Student: The target is a bacterial ribosomal protein: MHVRVTKSEQQVSGLRQARVGSRKPHRNLVAWQIAMDLASSVYRVTAAFPKEEIYGLVSQMRRAAVSVSSNIAEGAADRTAQQFVNFLSNAIGSLNELDTQLELALRLCYLSQEDYNRLQSTVDECLAVAYGLKKSLRLKGLTSKGSLGGPKHA

The starting minibinder is: EEEEYFKDLFDSMDPEEKKAFKKNAARYAKAVKEVLKEDGGDDDDDDDFDDDEDFEDYYANLSDEEFLKKFLKAYKKGEKLIKKRAKALQ

Predicted complex (target, then binder):
Amino acid sequence: MHVRVTKSEQQVSGLRQARVGSRKPHRNLVAWQIAMDLASSVYRVTAAFPKEEIYGLVSQMRRAAVSVSSNIAEGAADRTAQQFVNFLSNAIGSLNELDTQLELALRLCYLSQEDYNRLQSTVDECLAVAYGLKKSLRLKGLTSKGSLGGPKHA
Amino acid sequence: EEEEYFKDLFDSMDPEEKKAFKKNAARYAKAVKEVLKEDGGDDDDDDDFDDDEDFEDYYANLSDEEFLKKFLKAYKKGEKLIKKRAKALQ
């Protein structure tokens, strides 16, 4: 009897909606978990940026960070493997935008070297996991094209 | 629109805030130019105009209208740099 697992998870997520057939598979993905940590870190460090950057670099960095987790979550939601790969490619693009945005913030002295290194390490970790997931999905597509391949709805 | 947002932001500033904004804009434009040079796009347009250390003076002496025009151009160049690098990394 495994009551502890199901009840604990539902109680912890008290606000989770229980939509029929709806699951939150992205919550089990390491890439998504790292992306959420990255977004939190970006919001925290950009809160200390000069006020004139609110509509400039702050907005750009926050938008890129949220886009990473959003694309991973959307790709994980009942998608074909190819659709998921496409969403992961968007997330990787946003991670790569963050790479340059972090470098600019460092050069502008808005980030300490320590915060810059920590954030870039998180970006690199997220990239590695997202890229690995993307490759895994493409390998499944190659080995099971008959079962996963083309759109079967039409 | 970006132009409207930055114009409204700048117009809402007192003189000390405007001075800081112009200094930050000069630093931003320089940082973008340096990254573009390092990426091998060395002749970034108007290379002769000011590699010197007077970017802050140059921006400080612009009229408000010319400053906003220059800033918006530098800002858009930064956005293009970010997107170009992101595509190259994929």

Tutor: Every structure and outcome here is a computed prediction, not a measurement.

Student: What does R85N+Q90S do? Binder Arg85 rests on target Thr100 and forms a salt bridge with Glu103, while binder Gln90 touches target Ile92 and hydrogen-bonds to Ser89's backbone.

Tutor: It is predicted to be severely damaging, with no reliable binding mode. Shorter side chains may fall short of those partners, though either mutation could be responsible.

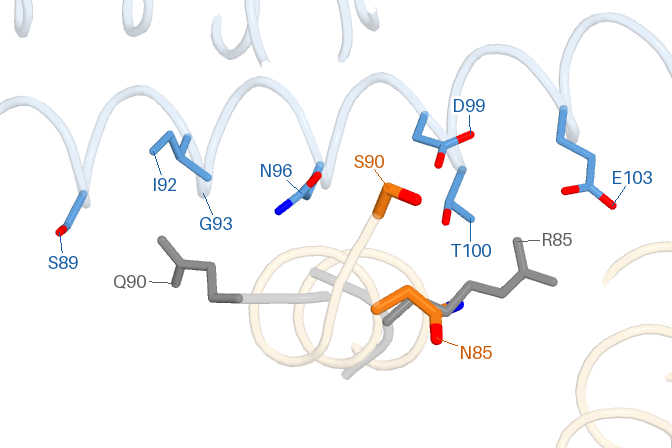
R85N+Q90S is overlaid on the earlier pose, with old side chains gray, new ones orange, and target residues including Ser89, Ile92, Thr100 and Glu103 blue. These views use one predicted model apiece and draw its polar contacts as dashes; the discussion ignores those that don't recur across predictions.

Student: Y28R+Q90R also replaces Gln90, along with binder Tyr28, which lies against target Leu108.

Tutor: The modelled interface deteriorates sharply, leaving the binder's placement uncertain. A charge may be a poor substitute for an aromatic ring beside leucine, but Q90R could contribute too.

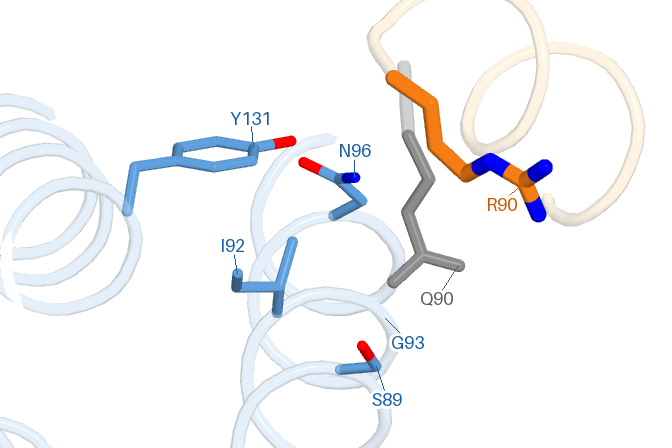
Q90R is shown with target Ser89, Ile92 and Asn96.

Student: What about M13Q? Met13, in a binder loop, only grazes target Glu52.

Tutor: That is predicted to be advantageous, so this mutant becomes the incumbent, the design that further mutations build on. Gln13 brushes target Lys51, and binder Asn24 gains packing against target Glu52. A polar amide plausibly suits these charged surroundings better.

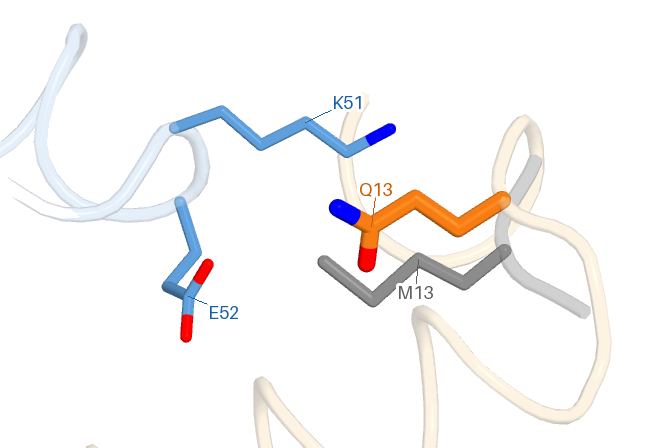
M13Q appears beside target Lys51 and Glu52.

Student: In V32A+E79L, binder Val32 and Glu79 start with slight contacts to target Leu104 and Gln60, respectively.

Tutor: The pair is expected to reduce affinity greatly, and no dependable pose emerges. Such faint contacts hardly explain so large a loss.

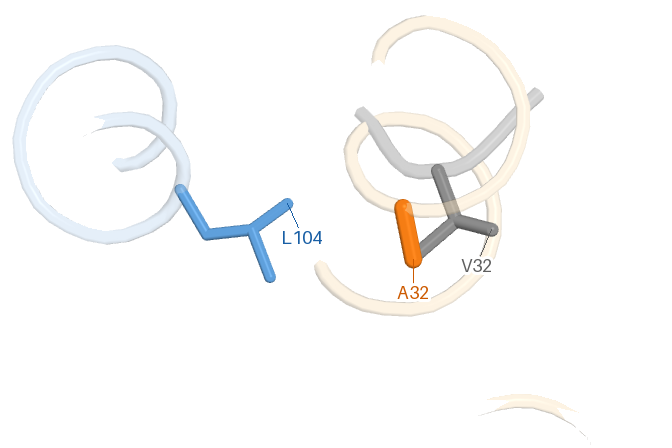
V32A is shown near target Leu104.

Student: And R27G, where Arg27 in binder helix 2 just reaches target Leu108?

Tutor: It is predicted to destabilize the complex severely, leaving its arrangement unclear. The lost contact is marginal, so glycine's tendency to weaken helices may matter more.

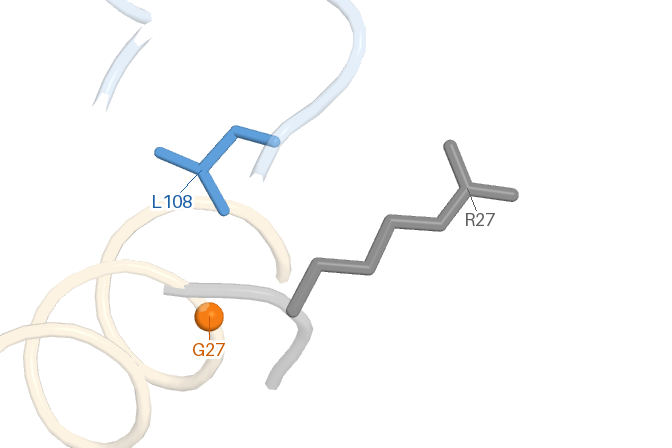
R27G is drawn with target Leu108.

Student: L89N+Q90Y alters the binder's tip, where Leu89 leans on target Asn96 and Asp99, and Gln90 meets target Ser89 and Ile92.

Tutor: The modelled interface deteriorates greatly. Asn89 only skims the leucine's partners and Tyr90 makes no lasting contact, although binder Tyr5 gains a hydrogen bond to target Tyr55's backbone. The loosened tip probably outweighs that gain.

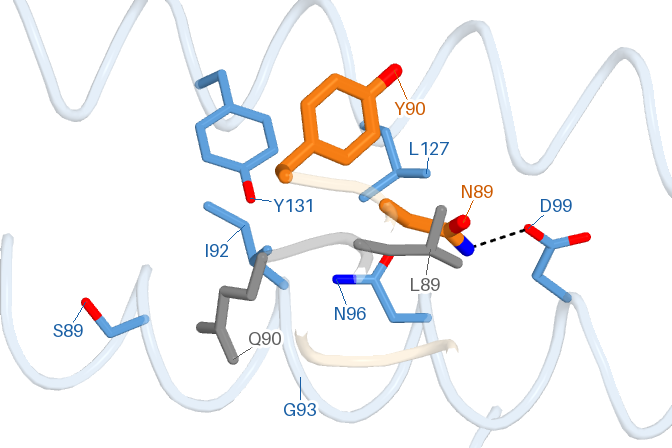
L89N+Q90Y appears with target Ser89, Ile92, Asn96 and Asp99.

Student: How does I82V+A86G fare? In binder helix 4, Ile82 nestles among target Glu97, Thr100, Gln101 and Leu104, and Ala86 sits against target Asn96 and Glu97.

Tutor: Expected affinity drops steeply, and the binder cannot be placed with confidence. Both mutations trim packing surface, and glycine may also loosen the helix.

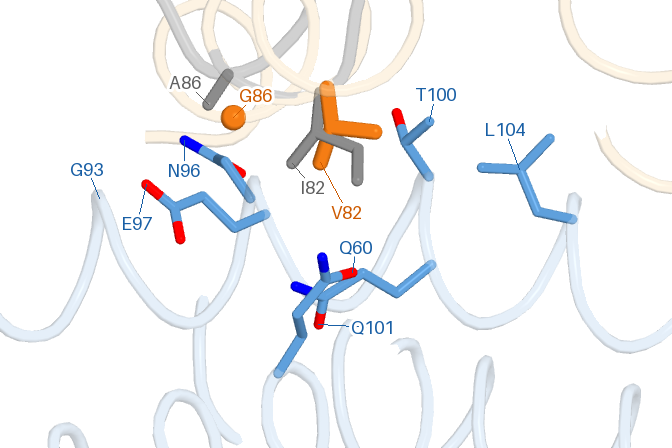
I82V+A86G is overlaid on the earlier pose near target Asn96, Glu97, Thr100 and Leu104.

Student: F6L+A86T changes that alanine again, plus Phe6 in binder helix 1, which contacts target Tyr55.

Tutor: This mutant is predicted to be highly damaging and has no trustworthy pose. Leucine may forfeit aromatic packing, or branched threonine may crowd the alanine's site.

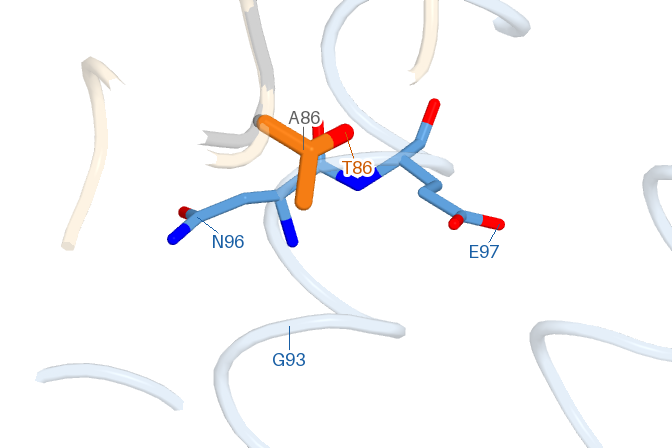
A86T is overlaid on the earlier pose beside target Gly93, Asn96 and Glu97.

Student: What of F6L+I82E, changing the same contact with target Tyr55 and the isoleucine beside target Glu97?

Tutor: Strong destabilization of the complex is predicted, with the pose unresolved. Glutamate could be repelled by target Glu97, but F6L, present in both of these mutants, remains suspect.

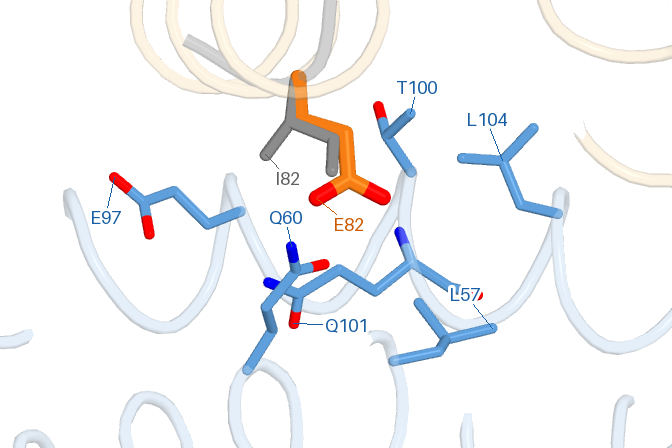
I82E is overlaid on the earlier pose among target Glu97, Thr100, Gln101 and Leu104.

Student: Y75D+A86V replaces binder Tyr75, which packs against and hydrogen-bonds to target Gln60, and the alanine facing target Asn96 and Glu97.

Tutor: Together they are expected to cut affinity sharply, and no convincing complex results. Aspartate lacks tyrosine's reach, and valine may be too bulky. Position 86 might need just alanine's size and helix preference, though it never changes alone.

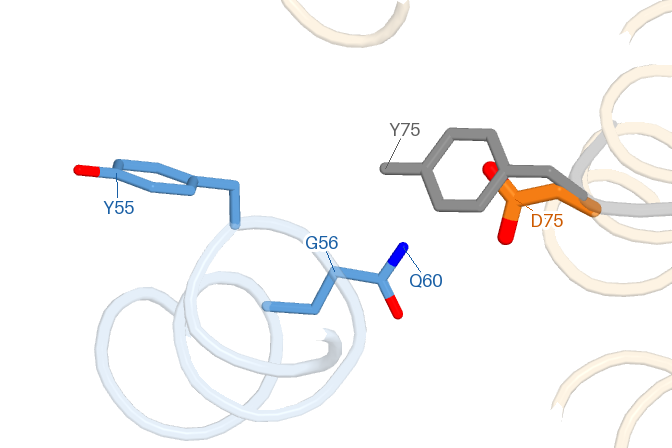
Y75D is overlaid on the earlier pose with target Tyr55, Gly56 and Gln60.

Student: And E34A+I82Q? Binder Glu34 forms a salt bridge with target Arg107, and binder Ile82 fills the patch around target Thr100.

Tutor: Heavy damage is predicted, with no credible placement. Losing the charge pair could matter, as could losing isoleucine's nonpolar bulk, which would also fit the valine and glutamate mutants.

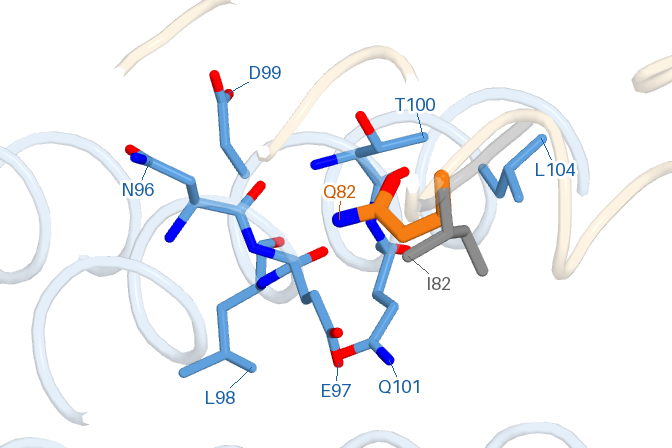
I82Q is overlaid on the earlier pose near target Glu97, Thr100, Gln101 and Leu104.

Student: In Y5E+V35M, binder Tyr5 starts against target Tyr55, and Val35, in binder helix 2, against target Arg107.

Tutor: The modelled interface improves, and both mutations join M13Q in the incumbent. Glu5 still touches Tyr55, while Met35 spans target Glu103, Leu104 and Arg107. Binder Tyr28 and Val32 settle onto Leu104, and binder Tyr75 hydrogen-bonds to Tyr55's backbone, though binder Gln90 loses its packing with target Ile92. Methionine's flexible length may fill this surface better, but its effect is not separated from that of Y5E.

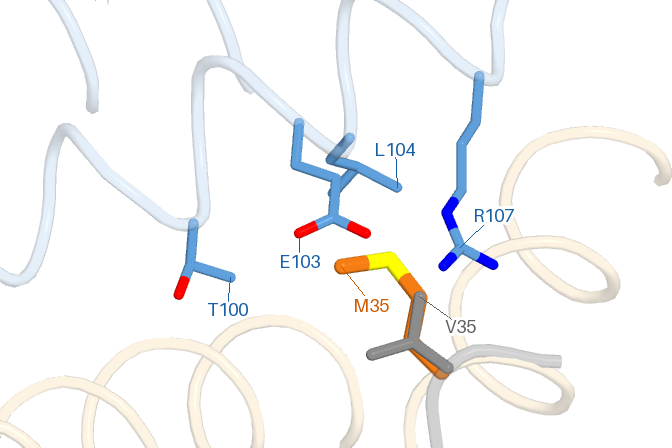
V35M is shown with target Thr100, Glu103, Leu104 and Arg107.

Student: What happens with A60L? Ala60, in binder helix 3, has no persistent target contact.

Tutor: It is predicted to be tolerated, with little change, so the incumbent stays. Binder Tyr75 loses its bond to the target backbone, and Leu60 makes no stable contact, probably lying too far away.

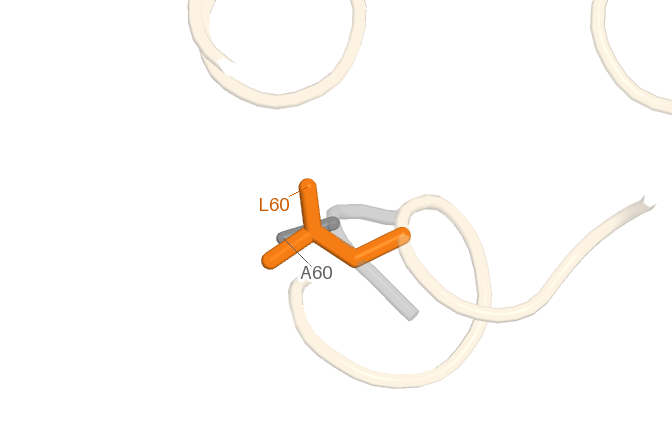
A60L is shown with no target residue close enough to draw.

Student: How about E2D+F71R? Binder Glu2 lightly touches target Tyr55 and Arg63, while Phe71, in binder helix 4, has no regular target partner.

Tutor: This pair is expected to enhance affinity greatly, and both enter the incumbent. Asp2 packs against target Tyr55, hydrogen-bonds to Ser59 and forms a salt bridge with Arg63. Arg71 merely grazes target Glu52, Tyr55 and Gly56.

Elsewhere, binder Gln13 and Phe21 engage target Lys51, and binder Asn24 shifts its hydrogen bond from target Glu52 to Tyr110. Binder Tyr28 loses its packing with target Leu108, and binder Tyr75 its backbone bond. The shorter aspartate may position its charge better, and arginine may complement the nearby acid, but neither can take sole credit.

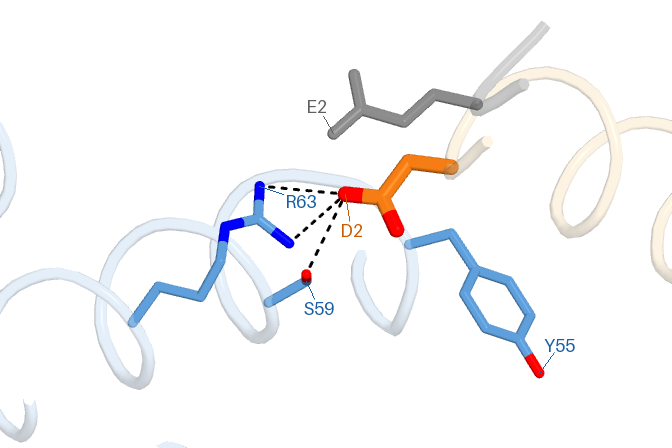
E2D appears with target Tyr55, Ser59 and Arg63.

Student: And K76R+L89A? Binder Lys76 has no sustained target contact, while binder Leu89 lies against target Asn96 and Asp99.

Tutor: Predicted affinity is essentially unchanged, and neither mutation is kept. Arg76 finds no steady partner, and Ala89 retains only Asn96. Leucine's bulk seems dispensable, so the earlier L89N+Q90Y loss may reflect asparagine's polarity, its weaker helix preference, or the tyrosine.

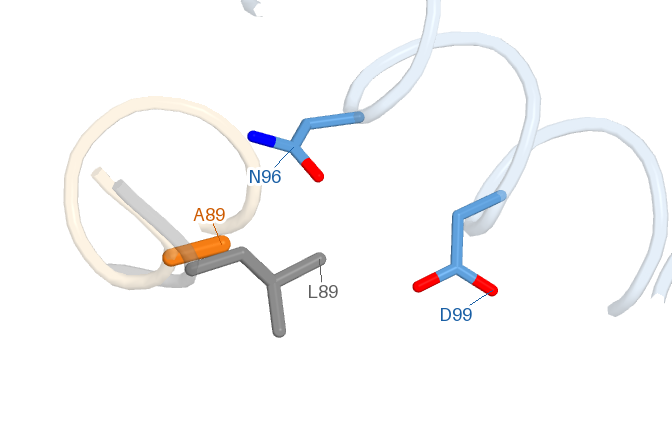
L89A is drawn beside target Asn96 and Asp99.

Student: Which design is best overall?

Tutor: E2D+Y5E+M13Q+V35M+F71R, which has a confidently modelled interface and is predicted to bind far better than the start: EDEEEFKDLFDSQDPEEKKAFKKNAARYAKAVKEMLKEDGGDDDDDDDFDDDEDFEDYYANLSDEEFLKKRLKAYKKGEKLIKKRAKALQ

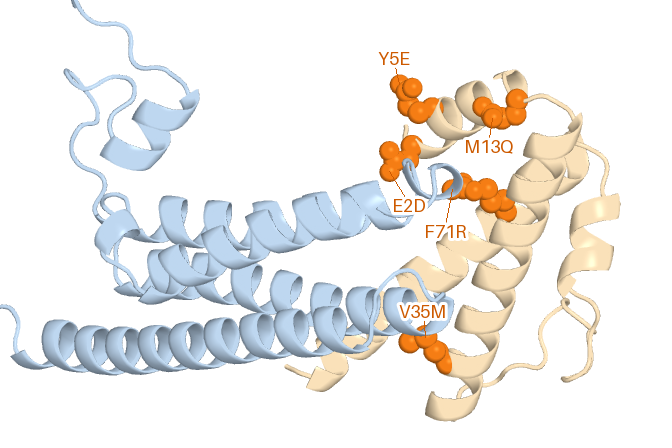
The whole final complex shows the target in pale blue, the binder in pale orange, and side chains differing from the start as orange spheres.

Student: So what does this target want from a binder?

Tutor: The predictions favor a short acid at binder position 2, facing target Ser59 and Arg63, with binder Glu5, Phe6 and Leu9 gathered around target Tyr55. They also favor polar partners for target Lys51, supplied by binder Gln13 and Glu17.

Around target Leu104, they favor substantial hydrophobic side chains: binder Tyr28, Val32 and Met35. Binder Glu38 and Arg85 add salt bridges to target Arg107 and Glu103, respectively, although each also lies near a like charge. Along helix 4, the binder seems best served by hydrogen-bonding groups at 75 and 79, nonpolar bulk at 81 and 82 against target Thr100, alanine at 86, and leucine or alanine at 89.

They discourage glycine in the contacting helices, smaller or polar residues at 82, branching at 86, and removal of the salt bridges or the aromatics at 6, 28 and 75. Most of those warnings come from paired mutations, so the blame at any one position remains tentative.